Client: My target is an Apea-like HEPN domain-containing protein from Alphaproteobacteria: MGKTPYDDRDDLEKLRSQWKKIDGILERRKEWSAAIVRAATAAEIAANIAIRKRFESESKFSSEFVDSLLRWANGIDGKFGRLIIPAERDEVRKKALGKLKKRSERLNKKRNAIVHQGAFASKREMRELVNLSREIVNELVIPWEPEFVLGGEKLTSSKVPKAKKVLKATNAKGRKKKS

My starting minibinder is: MTEEQKEAEKIIKALLDQLDDLVDEYYSLKAEEGADKERLRELKRQIKELENKIMRLIAEEIAREKERRRARQ

Structure prediction before any mutation:
């Protein structure tokens, strides 16, 4: 156990800040690449929150040790593959997170192209990747913060089944596919 | 925190340090002209094996803590 239990309020504020900036950019047509970069940042913040909440909830690992794990599992791909998915014990959710990780590779690849190569982004691509990031954020944060909303928008569906014990399987009625 | 829990952190920290050394060696060798491809392949194998071990140990400690909490409930 770390010296101080993890309090996610600051990270939630960082996440909200990213999304507020994304919303402002969506109204300014020339900055679609910046929206994608912020969307990628938001997804990584969400991954950090999910990891810290799980280790706080399900381990006695100190906060200093968790910081070391987060440095090792760099980037959204690393966080999914090295920490989020391996720590998940519900096989149904584990498989769903694997599919989400695969989808997140597009966001990460485009973010890297923008940052390192100056790549352009179309409005359609920006919209698709911002929506993907919203889904990633929701799937990673809502299990630990059920009342969390991005930009005032309430979640209406999820393609990733919630973990059984920690997250409670709360919705069986009329949800899509695997709900 | 129990001695078992402190030991798990200590073990994983040591493995992360070993991994850092291997990764440093891998990229140092990879940057060399005429780098020994067999050595690079071996380092890559060792890195992957160590990463898998680290991930397994983390998951095992989470599972053990869940069982400890269930026993206290």
């Amino acid at each position: 156990m770390g010296k101080t239990p993890y309090d996610d309020r600051d990270d939630l504020e960082k996440l909200r800040s990213q999304w507020k900036k994304i919303d402002g950019i969506l109204e300014r047509r020339k900055e679609w690449s910046a929206a994608i970069v912020r969307a990628a940042t938001a997804a990584e913040i969400a991954a950090n929150i999910a990891i810290r909440k799980r280790f706080e909830s399900e381990s006695k690992f100190s906060s200093e040790f968790v910081d070391s794990l987060l440095r090792w599992a760099n980037g959204i791909d690393g966080k999914f593959g090295r920490l989020i998915i391996p720590a998940e014990r519900d096989e149904v959710r584990k498989k769903a997170l694997g599919k989400l990780k695969k989808r997140s590779e597009r966001l990460n690849k485009k973010r890297n192209a923008i940052v390192h190569q100056g790549a352009f982004a179309s409005k359609r691509e920006m919209r698709e990747l911002v929506n993907l990031s919203r889904e990633i954020v929701n799937e990673l944060v809502i299990p630990w913060e059920p009342e969390f909303v991005l930009g005032g928008e309430k979640l209406t569906s999820s393609k990733v089944p919630k973990a059984k014990k920690v997250l409670k399987a709360t919705n069986a009625k009329g949800r899509k596919k695997k709900s | 925190m129990t001695e078992e829990q402190k030991e798990a952190e200590k073990i994983i920290k040591a493995l992360l340090d070993q991994l850092d050394d291997l990764v440093d060696e891998y990229y140092s060798l990879k940057a060399e002209e005429g780098a020994d491809k067999e050595r690079l392949r071996e380092l890559k194998r060792q890195i992957k094996e160590l990463e898998n071990k680290i991930m397994r140990l983390i998951a095992e400690e989470i599972a053990r803590e869940k069982e400890r909490r269930r026993a206290r409930q």

What is the site like?

Consultant: Two binder helices cover a hydrophobic patch formed by the target's Phe55, Phe61, Phe65, Leu69 and Trp72, bordered by its Arg82, Pro86, Ala87 and Arg89. All structures and outcomes here are computed predictions, untested by experiment. Each design is compared with the parent, the best so far.

Client: What about methionine 1 to valine, glutamate 9 to phenylalanine, methionine 55 to leucine and lysine 66 to tryptophan?

Consultant: The design ranks about level, so the parent stays. The binder sits differently: position 9 trades hydrogen bonds with target Ser62 for packing against target Trp72 and Arg82, with no net gain.

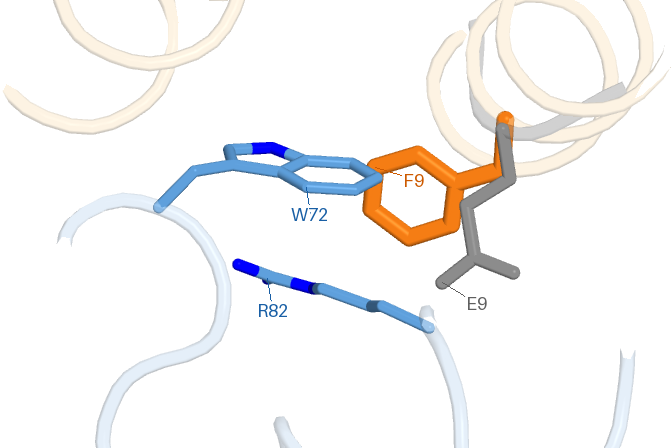
Glutamate 9 to phenylalanine near target Trp72 and Arg82, with the old binder overlaid on the new pose (old side chain gray, new orange, target blue). In every panel, a dashed line is a polar contact in that particular model; only those that persist from model to model count as bonds in the text.

Client: And isoleucine 58 to leucine, in the second helix?

Consultant: Computed binding hardly moves, and the edit is dropped. Leucine keeps target Leu69 and exchanges target Phe55 for Phe61 and Phe65, apparently an even hydrophobic trade.

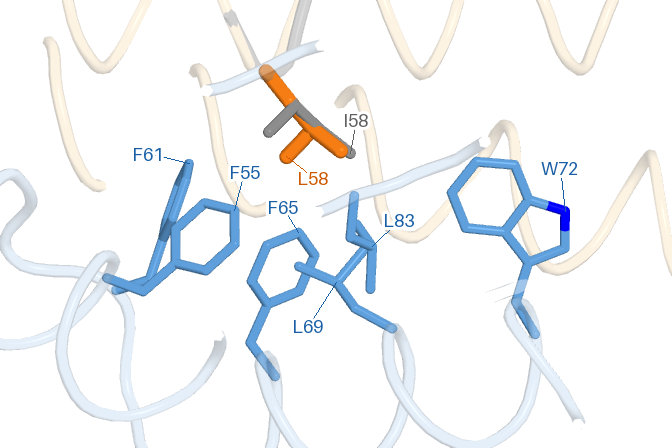
Isoleucine 58 to leucine among target Phe55, Phe61, Phe65 and Leu69.

Client: Next door, alanine 59 to tyrosine?

Consultant: This ranks higher and becomes the parent. Alanine only grazes target Pro86, whereas tyrosine lies against target Phe55, Pro86 and Ala87 and hydrogen-bonds to the backbone of target Arg82. The ring probably fills unused space while its hydroxyl anchors it.

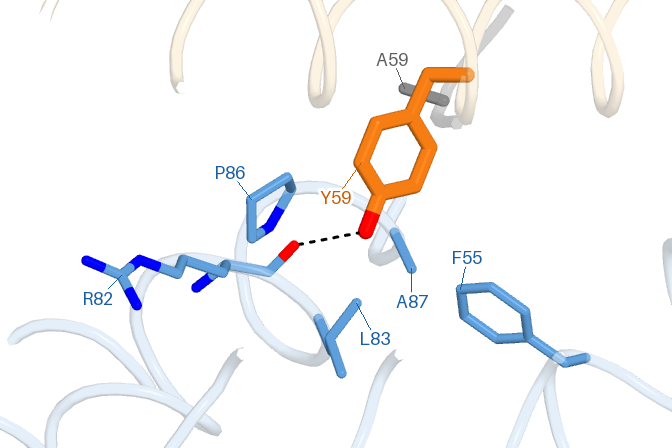
Alanine 59 to tyrosine beside target Phe55, Arg82, Pro86 and Ala87.

Client: Aspartate 20 to tyrosine, isoleucine 58 to phenylalanine, tyrosine 59 to leucine and lysine 66 to arginine?

Consultant: Computed binding goes down sharply. The binder shifts, and its Leu59 retains only target Pro86, without the hydrogen bond. That loss may outweigh binder Tyr20's new contacts with target Arg71 and Trp72, though no edit is isolated.

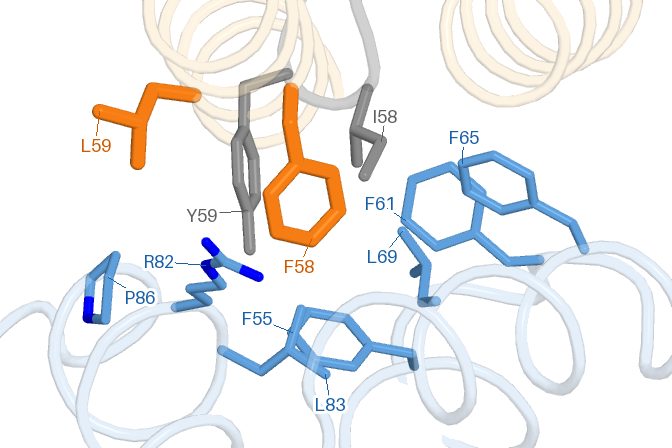
Isoleucine 58 to phenylalanine and tyrosine 59 to leucine near target Phe55, Leu69 and Pro86.

Client: How about glutamate 9 to methionine, leucine 16 to alanine, glutamate 65 to asparagine and lysine 66 to glutamate?

Consultant: The design ranks far lower. Its placement is too uncertain to read new contacts. The edits remove side chains that hydrogen-bond to target Ser62, cover target Trp72 and pair with target Glu58, any of which might matter.

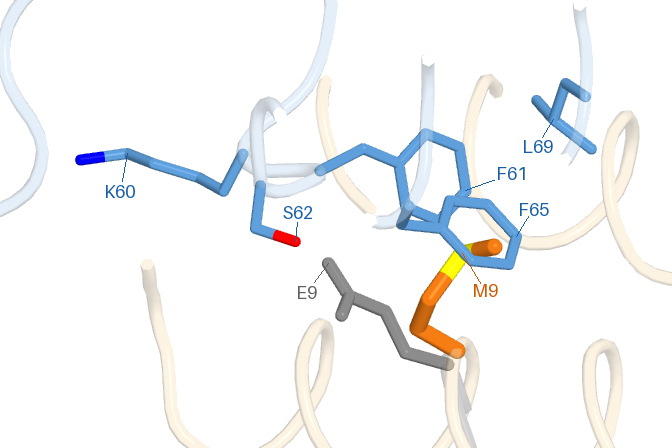
Glutamate 9 to methionine, overlaid on the parent's pose, near target Phe61, Ser62 and Phe65.

Client: Isoleucine 58 to leucine, isoleucine 62 to leucine, lysine 66 to arginine and arginine 69 to glutamine?

Consultant: Computed binding goes up, and all four carry forward into the new parent. Along the binder's second helix, Leu58 exchanges target Trp72 for Phe65, and Leu62 exchanges target Phe61 for Ala87. Binder Arg66 gives up the salt bridge to target Glu58 but hydrogen-bonds to the target backbone at Ala87, as binder Gln69 does at Glu58. The combination may simply fit better; no single edit can take the credit.

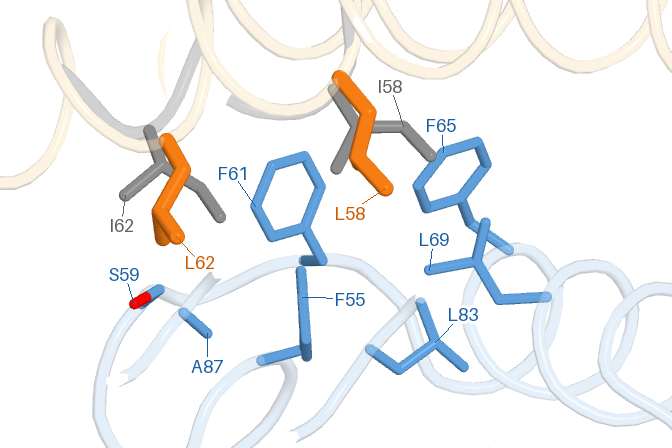
Isoleucines 58 and 62 to leucine near target Phe55, Phe65, Leu69 and Ala87.

Client: What of isoleucine 12 to valine, isoleucine 54 to glutamate, tyrosine 59 to lysine and arginine 66 to aspartate?

Consultant: Together they are expected to hurt badly. Binder Lys59 loses the tyrosine's contacts and approaches the similarly charged target Lys94, while binder Glu54 puts a charge against target Trp72. A new salt bridge from binder Asp66 to target Arg89 apparently cannot compensate.

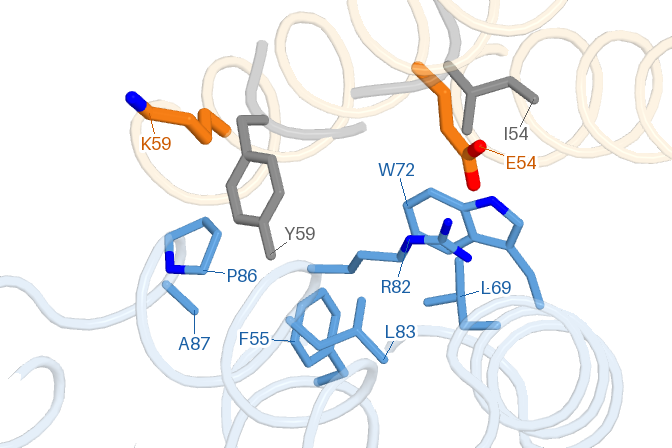
Tyrosine 59 to lysine and isoleucine 54 to glutamate near target Phe55, Trp72 and Pro86.

Client: Glutamine 5 to aspartate, isoleucine 12 to leucine, leucine 16 to phenylalanine and leucine 62 to glutamate?

Consultant: This ranks much lower. Binder Glu62 leaves target Phe55 and Ala87 and pairs with target Arg89, and binder Asp5 loses hold of the target loop. Binder Phe16 touches more of the patch, but lost hydrophobic packing at position 62 plausibly matters more.

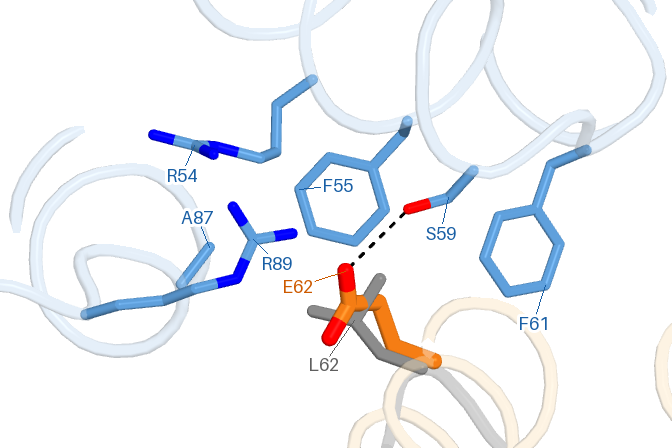
Leucine 62 to glutamate near target Phe55, Ser59, Ala87 and Arg89.

Client: Then methionine 1 to alanine, leucine 16 to glutamate, leucine 19 to valine and glutamate 65 to leucine?

Consultant: The ranking is essentially unchanged, as is the parent. In the binder's first helix, Glu16 still rests against target Ser68 and Trp72 and adds a hydrogen bond to that serine. A charge seems tolerable here when the packing survives.

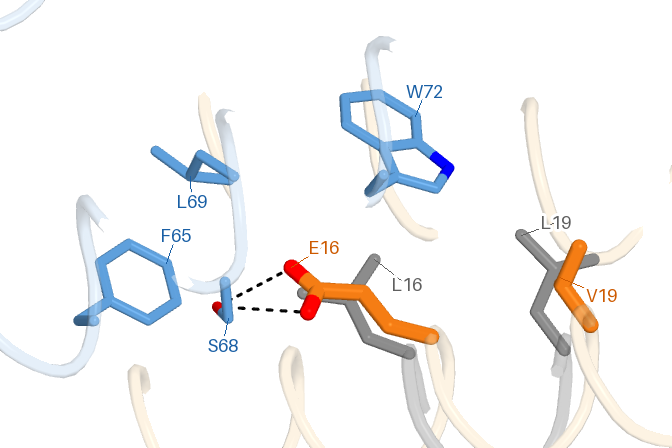
Leucine 16 to glutamate and leucine 19 to valine near target Ser68 and Trp72.

Client: Glutamine 5 to glutamate, glutamate 9 to glutamine, leucine 19 to valine and glutamate 65 to glutamine?

Consultant: Computed binding holds steady, so none is kept. Binder Gln9 preserves the packing against target Phe61 and Phe65 and the bond to target Ser62's backbone, suggesting that position needs no negative charge.

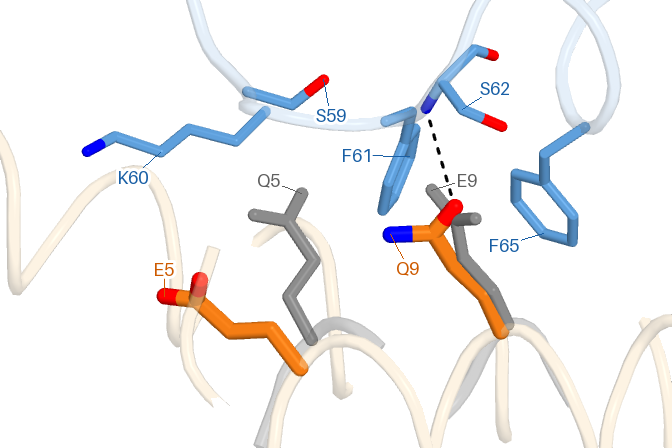
Glutamate 9 to glutamine and glutamine 5 to glutamate near target Lys60, Phe61 and Ser62.

Client: Arginine 66 to glutamine alone?

Consultant: It ties with the parent, which stays. Glutamine still touches target Arg89 but loses the backbone bond to target Ala87. Relief from repulsion by target Arg54 and Arg89 may offset that.

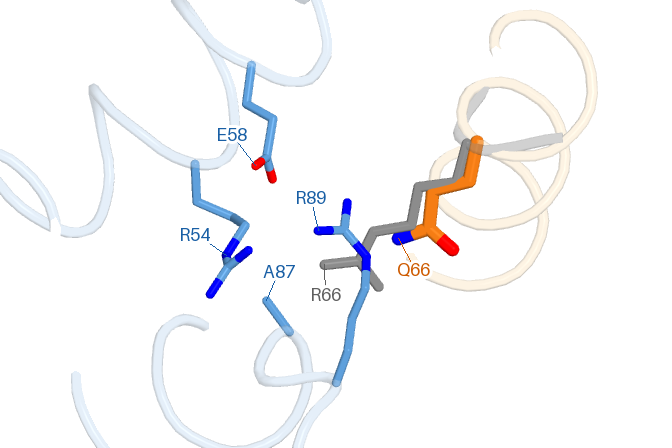
Arginine 66 to glutamine near target Arg54, Ala87 and Arg89.

Client: Methionine 55 to tyrosine, leucine 62 to tryptophan, arginine 66 to leucine and glutamine 69 to histidine?

Consultant: Computed binding goes far down. Binder Trp62 meets target Arg54, Ser59 and Phe61 instead of Phe55 and Ala87, perhaps being too bulky for leucine's place. Binder Tyr55 also loses target Pro86, and positions 66 and 69 lose their hydrogen bonds, so the cause is uncertain.

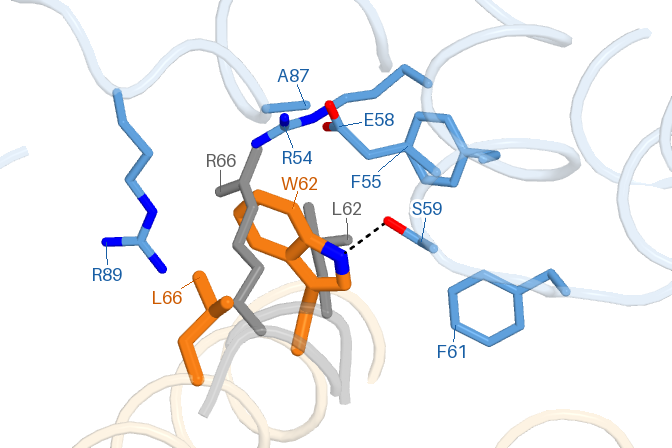
Leucine 62 to tryptophan and arginine 66 to leucine near target Arg54, Phe55, Phe61 and Arg89.

Client: And arginine 66 to tyrosine?

Consultant: That is expected to be neutral and is not adopted. The ring keeps contact with target Arg89, shedding both the backbone bond and the like-charge neighbours, much as glutamine does.

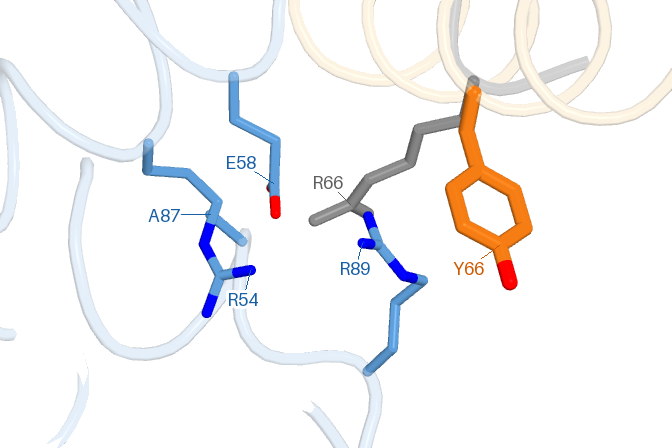
Arginine 66 to tyrosine near target Arg54, Ala87 and Arg89.

Client: Lysine 13 to histidine, leucine 16 to glutamine, glutamate 61 to threonine and glutamate 65 to glutamine?

Consultant: The design ranks lower. Binder Gln16 only brushes target Ser68 and Trp72, and binder Tyr59 slips off target Phe55. Looser packing on both helices is a possible cause.

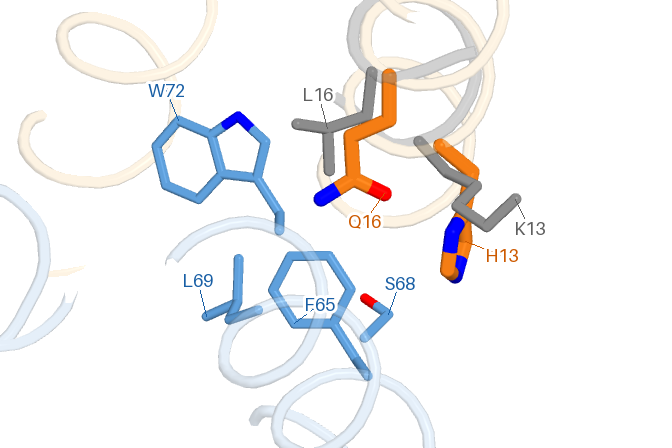
Leucine 16 to glutamine and lysine 13 to histidine near target Phe65, Ser68 and Trp72, with the old binder overlaid on the new pose.

Client: Leucine 58 to valine?

Consultant: This edit is expected to hurt. Valine keeps target Phe55 and Leu69 but misses target Phe65. Since isoleucine and leucine rank alike earlier, the smaller size is a likelier cause than the branching.

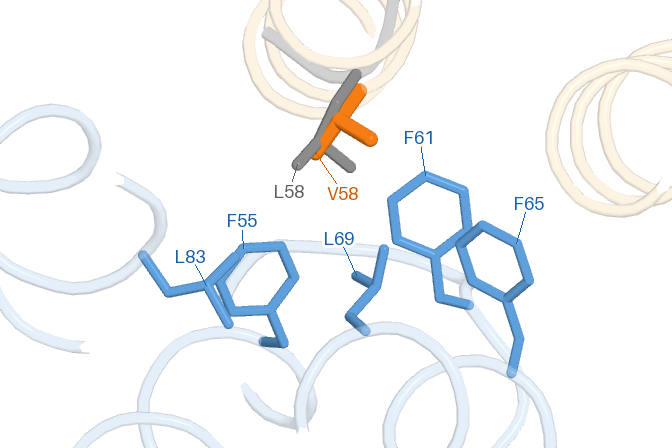
Leucine 58 to valine among target Phe55, Phe65 and Leu69.

Client: Which design is best overall?

Consultant: The one carrying Leu58, Tyr59, Leu62, Arg66 and Gln69, which ranks far higher than the start and has a confidently predicted interface: MTEEQKEAEKIIKALLDQLDDLVDEYYSLKAEEGADKERLRELKRQIKELENKIMRLLYEELARERERQRARQ

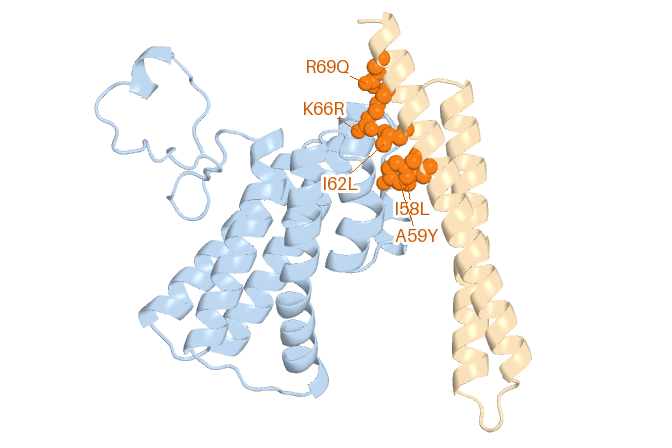
The final complex, target pale blue and binder pale orange, with side chains that differ from the start as orange spheres.

Client: So what does this target want?

Consultant: The predictions favor a hydrophobic second helix around target Phe55. On the binder, that means tyrosine at 59 for packing and backbone hydrogen bonds, leucine or isoleucine at 58, and a medium aliphatic residue at 62. Binder Leu16, Ile54 and Met55 cover target Trp72, while glutamate or glutamine at binder position 9 holds target Ser62. Position 66 accepts arginine, glutamine or tyrosine.

Avoid shrinking binder position 58. Combined edits also argue, less directly, against replacing Tyr59, putting charge at 54 or 62, adding bulk at 62, or losing packing at 16. New salt bridges to target Arg89 do not rescue the designs that give up central packing.